The starting design was an antibody Fv set against a molybdate metabolism regulator from Planococcus, or possibly a single domain of it. Its light chain lay along a lysine-rich helix, while its heavy chain spanned that helix and the neighbouring strands. All structures and binding outcomes here are predictions, with no experimental measurements behind them.

Target sequence: MEKSLVCITAYSNKFWKIKAQGNVFIVLYGKIGSGGSVNTKEFPSEELCLKEAYKLIDSKLKKGYRESDQEEEWSSRFSQKLDNLK

Starting design: VH: QVQLVQSGGEVKKPGASVKVSCKASGYTFTNADISWVRQAPGQGLEWMGWIDANDGLINYEQKFQGRVTMTTDTSTGTAYMELRSLTSDDTAVYYCAREPDPQFVYNYVDGFDVWGQGTTVTVSS VL: DIQLTQSPDSLAVSLGERATINCKSSQSLLYSGSGLNFLAWYQQKPGQPPKLLIYWASTRYSGVPDRFSGSGSGTDFTLTISSLQAEDVAVYYCQQLYRPPWTFGGGTKVDIK

The two are predicted to dock like this:
């Protein structure tokens, strides 16, 4: 499961990405155009991992983040950061 | 240990402005939103807006749009709310409150978990 | 804007008895992704700021006694105090956190009968 979000306003230019795979999810976030910051969380199960991932997604959507039309570019960077951490 | 400490009460005349401060401590200031909520005497709670302490993203309730300015000073960990063109209807206790950033899995809370002590603003002739 | 209607406006309950407070939203507060309802409950005692009790409609905030519980989904929500204590005399507010502006219910005053 993977979601890419952005929050773009007059003075906000941020991205937020999550990928859940197995019992782990990884969040990549920061200013659009930066390398960003990584946060990783492991759970006892895949079911709990997905449940917690959707809690984060919904919390961002209600704060003005929306799905990005630039998902392909950020997905490539996200996958590379994940591989480098493993 | 997380604490929001507000500036003292103020008495103002109609047409004046007021600026209330909210000093945060015990957490990383830039990782949360600060909301402002007011309560007129004997009345309920009224949300005025928020400011994201990291990037200054603002959301004002439409009623206050054009009269309110919310700012932060990240070097001191302080949020400010300025309300202009005061009338007697603005007499209230003004609270700041923290909404935690959900990126941290520990103690993830989707609510206003820490409130300032309140600042009484009285507008009278 | 999402409107929240609380009922009753005031409530008197005997010590040790159940208090029930209702909050009705003009729109659903459910996000289908998480399956969560973005509704919070607060307690406010005289001269004090509000205190968070419940978030996500039914999740108890840290340090809140077990006698406080939240329930409901969509548009209809309930705060229950299973055995009213003297220290529970307060005004209770619901708040939606589904979509800005973050709106509050009108409050329910709870007293001992």
């Amino acid at each position: 499961m993977e979601k890419s979000l952005v929050c773009i306003t007059a003075y906000s230019n941020k991205f937020w990405k999550i990928k859940a795979q197995g019992n782990v999810f990884i969040v990549l976030y920061g200013k659009i155009g930066s390398g960003g910051s990584v946060n990783t969380k492991e759970f006892p199960s895949e079911e709990l991992c997905l449940k917690e991932a959707y809690k984060l997604i919904d919390s961002k959507l209600k704060k003005g983040y929306r799905e990005s039309d630039q998902e392909e570019e950020w997905s490539s960077r996200f996958s590379q950061k994940l591989d480098n951490l493993k | 240990q997380v604490q929001l400490v507000q500036s003292g009460g103020e008495v103002k005349k109609p047409g004046a402005s007021v600026k209330v401060s909210c000093k945060a401590s015990g957490y990383t200031f830039t990782n949360a939103d600060i909301s402002w909520v007011r309560q007129a005497p004997g009345q309920g709670l009224e949300w005025m807006g928020w400011i994201d302490a990291n990037d200054g993203l603002i959301n004002y309730e439409q009623k206050f749009q054009g009269r309110v300015t919310m700012t932060t000073d990240t070097s001191t960990g302080t949020a400010y709310m300025e309300l202009r063109s005061l009338t007697s209807d603005d007499t209230a206790v003004y609270y700041c409150a923290r909404e935690p950033d959900p990126q941290f899995v520990y103690n993830y809370v989707d609510g206003f978990d820490v409130w300032g002590q309140g600042t009484t603003v009285t507008v009278s002739s | 804007d999402i409107q929240l209607t609380q009922s009753p406006d005031s409530l008197a309950v005997s010590l040790g008895e159940r208090a029930t407070i209702n909050c009705k939203s003009s729109q659903s507060l459910l996000y289908s992704g998480s399956g969560l309802n973005f509704l919070a409950w607060y307690q406010q005692k005289p001269g004090q700021p509000p205190k968070l009790l419940i978030y996500w409609a039914s999740t108890r905030y840290s340090g809140v006694p077990d006698r406080f519980s939240g329930s409901g989904s969509g548009t209809d929500f309930t705060l229950t105090i299973s055995s009213l204590q003297a220290e529970d005399v307060a005004v209770y507010y619901c708040q939606q956190l589904y979509r800005p502006p973050w709106t509050f219910g009108g409050g329910t005053k709870v007293d001992i009968k």

Residues are numbered sequentially along each chain, not by an antibody scheme. Heavy-chain Asp33, Glu99, Asp101 and Asp110 formed salt bridges with the target's helical lysines Lys60, Lys62 and Lys63, while heavy-chain Asp52 and Asp55 paired with target Lys14 on a strand. The light chain's CDR-L1 loop gathered around target Asp58.

## Round 1: light-chain S34D

Compared with the starting design, light-chain S34D was predicted to bind far more weakly. Ser34, in CDR-L1, had rested against target Tyr54, Lys55 and Asp58, hydrogen-bonding to Asp58 through both backbone and side chain. The variant could not be placed reliably. Aspartate probably replaced a hydrogen-bond donor with a charge that repelled Asp58.

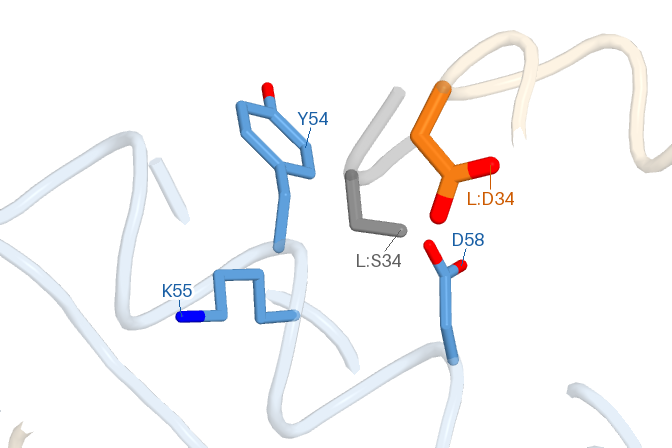
Light-chain S34D beside target Tyr54, Lys55 and Asp58, with the old side chain gray, the new one orange and target residues blue. The close-ups each come from a single predicted structure, whose polar contacts are dashed; a bond that most other predictions lack is treated as absent in the text.

## Round 2: light-chain S34L

The light-chain S34L swap seemed to hurt predicted binding badly. Again no dependable pose emerged. Leucine is uncharged, so repulsion could not be the whole story at this position. Both replacements were larger than serine and lacked its hydroxyl, suggesting a tight spot that suited a small hydrogen-bond donor.

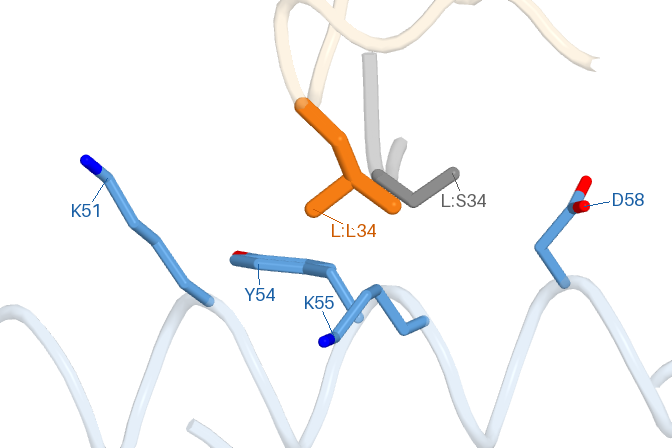
Light-chain S34L near target Lys51, Tyr54, Lys55 and Asp58.

## Round 3: light-chain L97Y

The verdict on light-chain L97Y was essentially unchanged predicted binding. Leu97, in CDR-L3, had made a backbone hydrogen bond to target Lys62, whereas tyrosine leaned against that lysine. Light-chain Tyr31 reached target Leu61, and target Lys63 traded a salt bridge with heavy-chain Glu99 for one with Asp52. These exchanges apparently cancelled, and the starting design remained the running best.

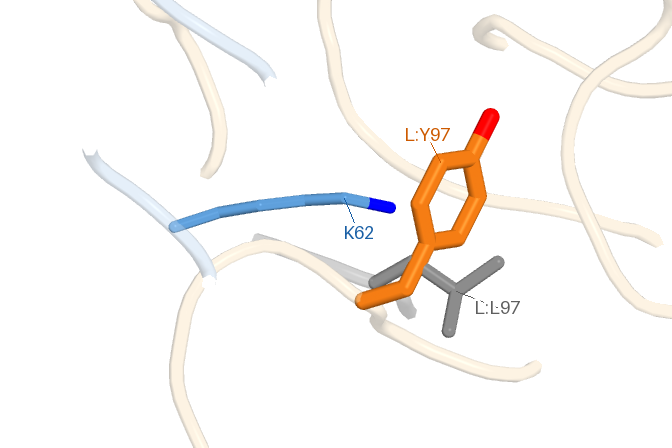
Light-chain L97Y next to target Lys62.

## Round 4: light-chain S34Y and L97Y

Against the running best, the light-chain S34Y and L97Y variant lost heavily on predicted affinity. Its position on the target was uncertain. Since L97Y alone had been neutral, the likely cause was S34Y, which put a bulky ring where serine had fitted closely against target Asp58.

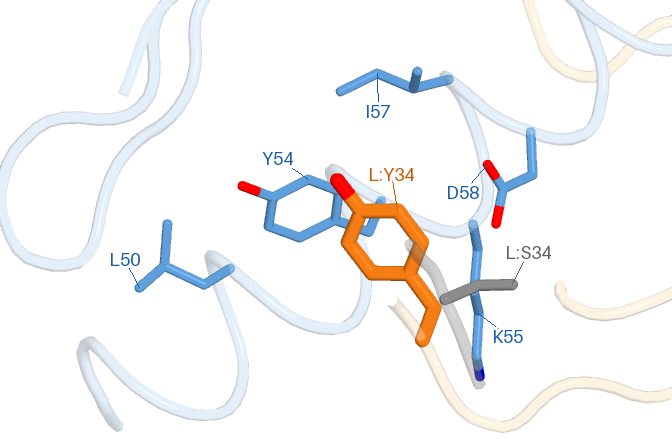
Light-chain S34Y, with the variant laid onto the earlier design's pose, near target Leu50, Tyr54, Lys55, Ile57 and Asp58.

## Round 5: light-chain Y31R

Light-chain Y31R came out stronger than the running best in the prediction. Tyr31, in CDR-L1, had lain against target Asp58 and Lys62. Arginine kept both contacts and extended to Leu61, while heavy-chain Leu57 picked up target Ser12. A long, flexible side chain may have followed the helix better, with its positive charge welcome near Asp58, although no salt bridge was modelled. The swap was carried forward.

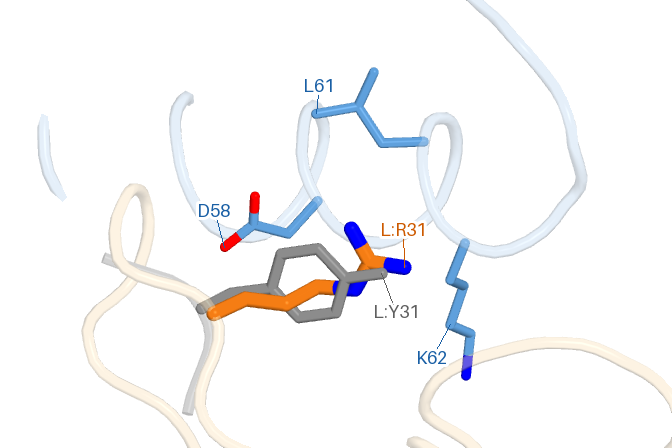
Light-chain Y31R alongside target Asp58, Leu61 and Lys62.

## Round 6: light-chain R99Q

The light-chain R99Q swap seemed to do little to predicted binding. Arg99, in CDR-L3, had only grazed target Lys62, and glutamine did likewise. Removing a positive charge near a lysine might sound useful, but this residue was probably too peripheral to matter. The swap was not kept.

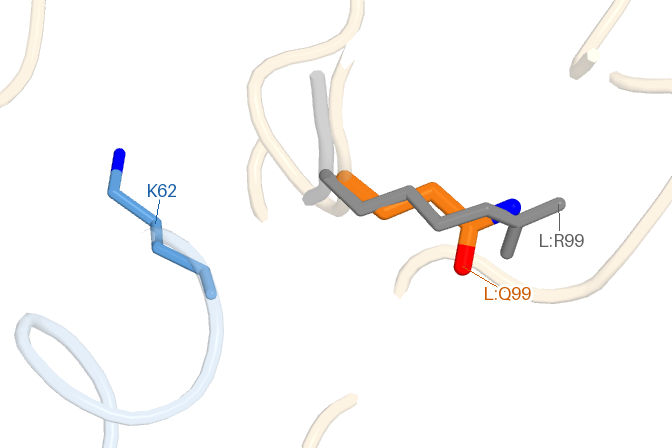
Light-chain R99Q near target Lys62.

## Round 7: light-chain R31D

The verdict on light-chain R31D was sharply reduced predicted binding. Arginine had stretched across target Asp58, Leu61 and Lys62; with aspartate, no convincing complex was found. The swap shortened the side chain and brought negative charge near Asp58, and either could have been costly.

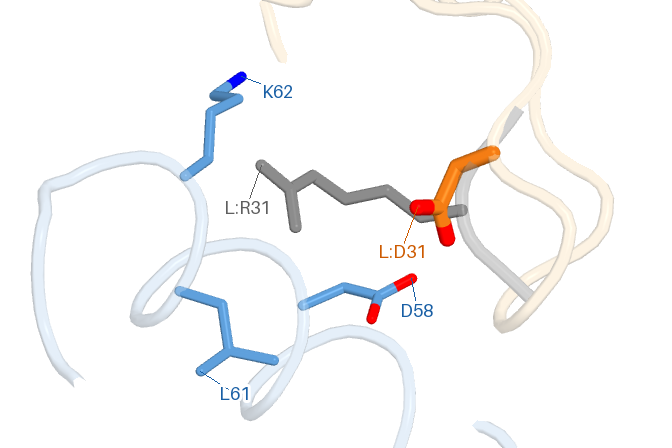
Light-chain R31D beside target Asp58, Leu61 and Lys62.

## Round 8: heavy-chain Y106P and light-chain L97D

Against the running best, the variant with heavy-chain Y106P and light-chain L97D won on predicted affinity. Light-chain Asp97 formed a salt bridge with target Lys62 in place of leucine's backbone hydrogen bond. Heavy-chain position 106, in CDR-H3, made no lasting target contact as either residue, though proline could have stiffened the loop. Heavy-chain Leu57 loosened from target Ser12, and Gln103 lost its backbone hydrogen bond to target Asn39.

The salt bridge was an appealing explanation, but neither swap was tested alone, so the gain belonged to the pair. Both were carried forward.

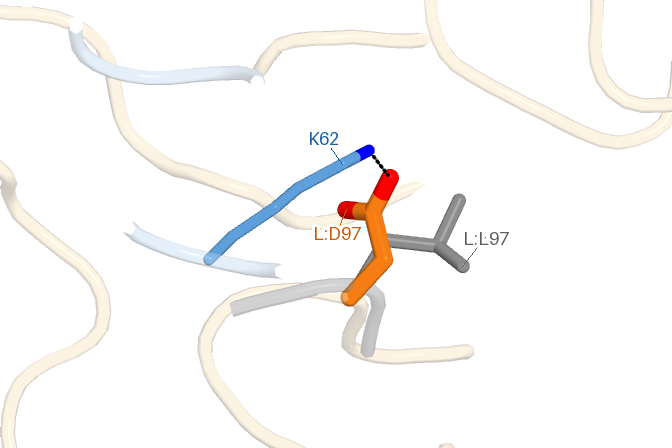
Light-chain L97D next to target Lys62.

## Round 9: light-chain R31Y and F38I

Light-chain R31Y with F38I was computed to be much weaker than the running best. The restored Tyr31 touched only target Asp58, giving up Leu61 and Lys62. Phe38, also in CDR-L1, had covered Asp58 and Lys62, but isoleucine merely brushed Lys62. Light-chain Ser34 also packed less well on Asp58. The loop's hold on the helix had apparently thinned, though the share owed to each swap was unclear.

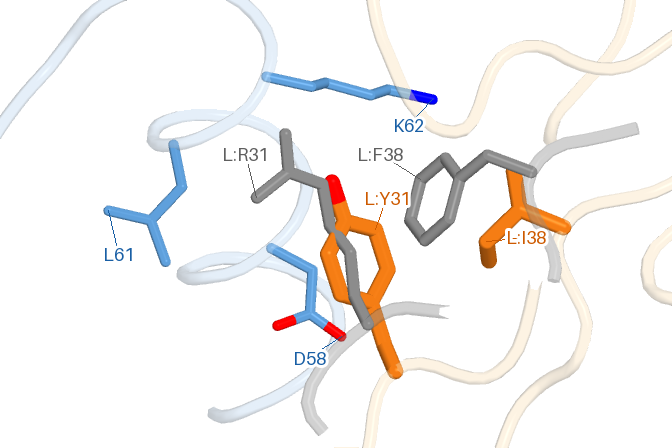
Light-chain R31Y and F38I near target Asp58, Leu61 and Lys62.

## Round 10: heavy-chain D110Y and light-chain S34T

Together, heavy-chain D110Y and light-chain S34T seemed to hurt predicted binding severely. No trustworthy pose was obtained. Tyrosine could not reproduce the salt bridge from Asp110, in CDR-H3, to target Lys62. Threonine kept serine's hydroxyl but added a methyl group in the seemingly cramped space by target Asp58. Either swap, or both, could have been responsible.

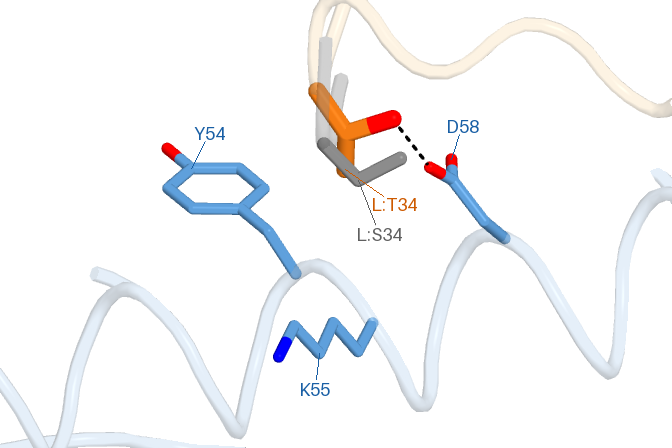
Light-chain S34T beside target Tyr54, Lys55 and Asp58.

## Round 11: heavy-chain L57A

The verdict on heavy-chain L57A was improved predicted binding. Leu57, in CDR-H2, had only skimmed target Cys7, Ser12 and Lys14, and alanine was similarly loose against Tyr11, Ser12 and Lys14. The gains appeared nearby: heavy-chain Asp52 recovered its salt bridge with Lys14, and heavy-chain framework residue Tyr60 settled on Tyr11. Trimming an underused side chain plausibly let its neighbours move closer. The swap joined the running best.

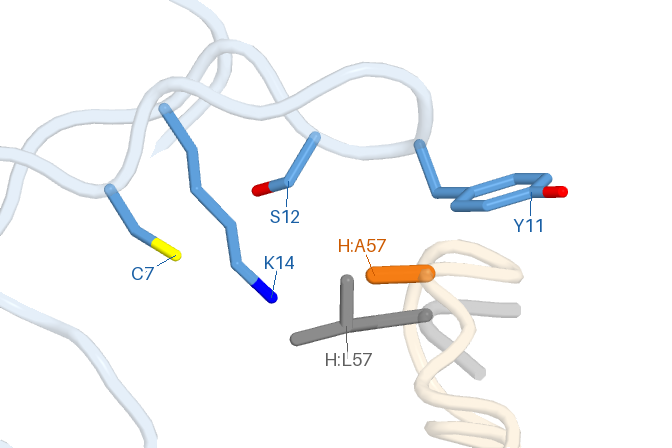
Heavy-chain L57A near target Cys7, Tyr11, Ser12 and Lys14.

## Round 12: heavy-chain F104I

Against the running best, the heavy-chain F104I variant roughly tied on predicted affinity. Phe104, in CDR-H3, had rested on target Tyr29, while isoleucine just reached Asn39. Heavy-chain Tyr60 and Tyr108 lost contact with target Tyr11 and Lys55 respectively, and light-chain Ser34 regained target Tyr54. The aromatic pairing appeared dispensable, but nothing was gained, so phenylalanine stayed.

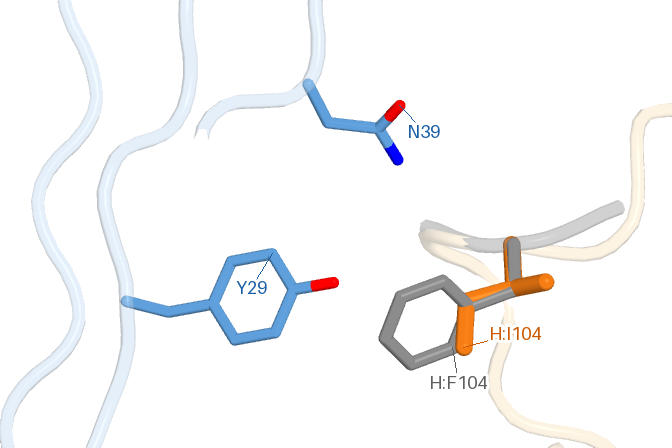
Heavy-chain F104I near target Tyr29 and Asn39.

## Round 13: heavy-chain D101N and P102L

Heavy-chain D101N with P102L was predicted to be about equivalent to the running best. In CDR-H3, Asn101 offered target Lys60 a hydrogen bond instead of a salt bridge. Pro102 had lain against target Leu56 and Ser59, with a backbone hydrogen bond to Lys41; leucine's backbone bonded to Lys60 instead. Heavy-chain Phe104 gained contacts with target Val27 and Asn39. The loop seemed able to find another arrangement of similar worth, and neither swap was kept.

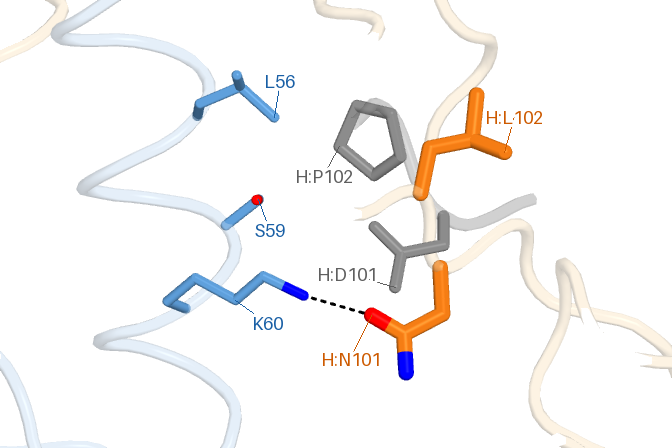
Heavy-chain D101N and P102L beside target Leu56, Ser59 and Lys60.

## Round 14: heavy-chain V109T

The heavy-chain V109T swap seemed to leave predicted binding where it was. Neither side chain at this CDR-H3 position engaged the target consistently, so the new hydroxyl had no evident partner there. Heavy-chain Tyr108 slipped off target Ser59 at no clear cost. Valine was retained.

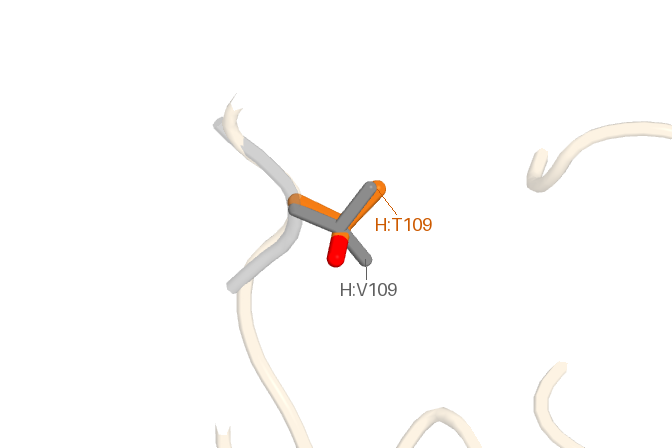
Heavy-chain V109T, with no target residue close enough to be drawn.

## Round 15: light-chain R31N

The verdict on light-chain R31N was greatly reduced predicted binding. Asparagine kept contact with target Asp58 but fell short of Leu61 and Lys62, and packing on target Tyr11, Lys55 and Ser59 was lost elsewhere. Because asparagine is neutral, repulsion alone was unlikely to explain this position's sensitivity. Arginine's reach, its charge or both seemed to matter.

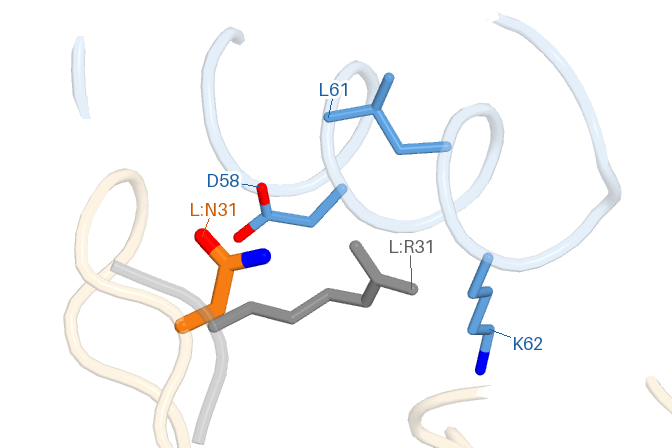
Light-chain R31N alongside target Asp58, Leu61 and Lys62.

## Round 16: heavy-chain Q103E

Against the running best, the heavy-chain Q103E variant was about level on predicted affinity. Gln103, in CDR-H3, had hydrogen-bonded to target Trp16 and Lys60 and touched Leu56. Glutamate kept Trp16 and Leu56, formed a salt bridge with Lys60, and added contact with Val27 and a backbone hydrogen bond to Asn39. The contacts did not explain the tie; perhaps stripping water from the new charge offset them. Glutamine stayed.

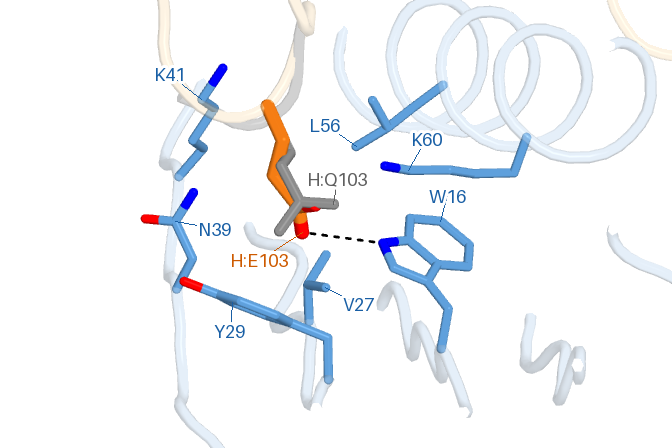
Heavy-chain Q103E among target Trp16, Val27, Tyr29, Asn39, Lys41, Leu56 and Lys60.

## Round 17: heavy-chain D101E and light-chain R31H

Heavy-chain D101E with light-chain R31H was modelled as far weaker than the running best. Glu101 preserved the salt bridge to target Lys60, whereas His31 held Asp58 but lost Leu61 and Lys62. That resembled the asparagine result and made R31H the likelier cause, although the swaps were not separated.

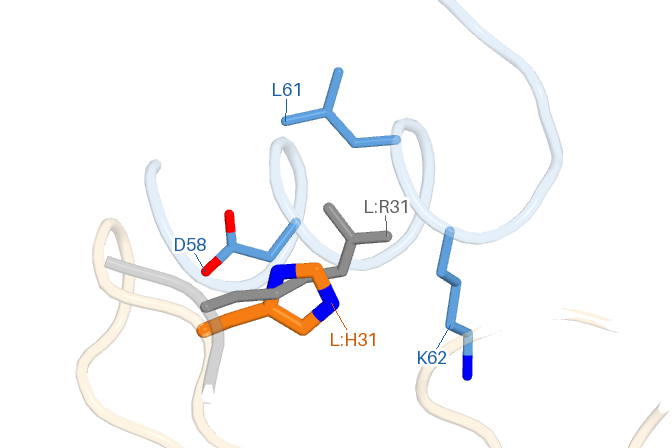
Light-chain R31H near target Asp58, Leu61 and Lys62.

## Round 18: light-chain W56N

The light-chain W56N swap seemed to make little difference to predicted binding. Trp56, in CDR-L2, had lain against target Lys55, while asparagine made no regular contact. Heavy-chain Tyr108 also left target Ser59. Despite its size, the tryptophan apparently contributed little, but the tie left it in place.

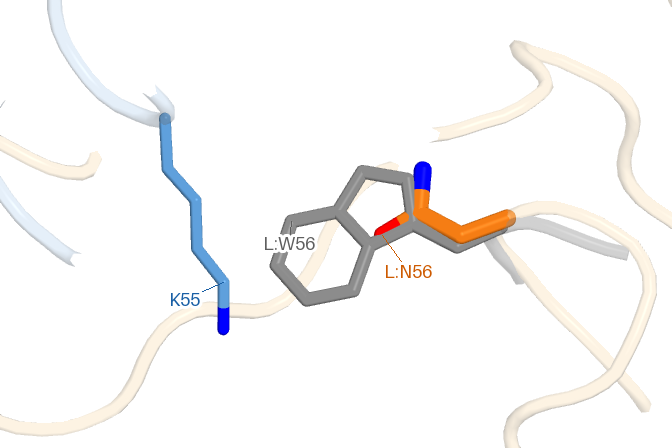
Light-chain W56N beside target Lys55.

## What the predictions favored

The best design came from round 11 and carried heavy-chain L57A and Y106P with light-chain Y31R and L97D. It was predicted to bind far better than the start, with a confidently modelled interface.

Final design: VH: QVQLVQSGGEVKKPGASVKVSCKASGYTFTNADISWVRQAPGQGLEWMGWIDANDGAINYEQKFQGRVTMTTDTSTGTAYMELRSLTSDDTAVYYCAREPDPQFVPNYVDGFDVWGQGTTVTVSS VL: DIQLTQSPDSLAVSLGERATINCKSSQSLLRSGSGLNFLAWYQQKPGQPPKLLIYWASTRYSGVPDRFSGSGSGTDFTLTISSLQAEDVAVYYCQQDYRPPWTFGGGTKVDIK

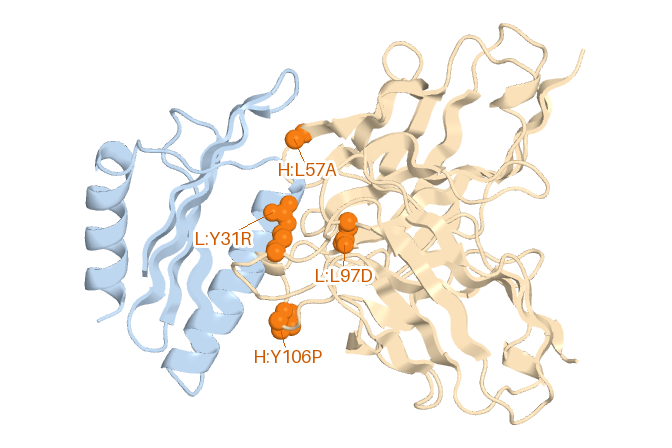
The final complex, with the target pale blue, the binder pale orange and side chains that differ from the start as orange spheres.

The predictions favored a close fit around target Asp58, Leu61 and Lys62. That meant a small hydrogen-bonding serine at light-chain 34 and a long, positive arginine at light-chain 31. Light-chain Phe38 covered the same patch, though it was never swapped alone.

Acidic side chains faced the target's lysines: heavy-chain Glu99 and Asp110 and light-chain Asp97 at Lys62, heavy-chain Asp33 and Glu99 at Lys63, and heavy-chain Asp52 and Asp55 at Lys14. Most were not tested individually. A small residue was preferred at heavy-chain 57, apparently letting its neighbours approach target Tyr11 and Lys14. Heavy-chain 101 to 104 and 109, and light-chain 56 and 99, accepted substitutions with little predicted effect.

The changes to avoid were larger side chains at light-chain 34 and shorter ones at light-chain 31. Although this surface was rich in lysine, the predictions favored negative charge only in the right places, and strongly disfavored it beside target Asp58.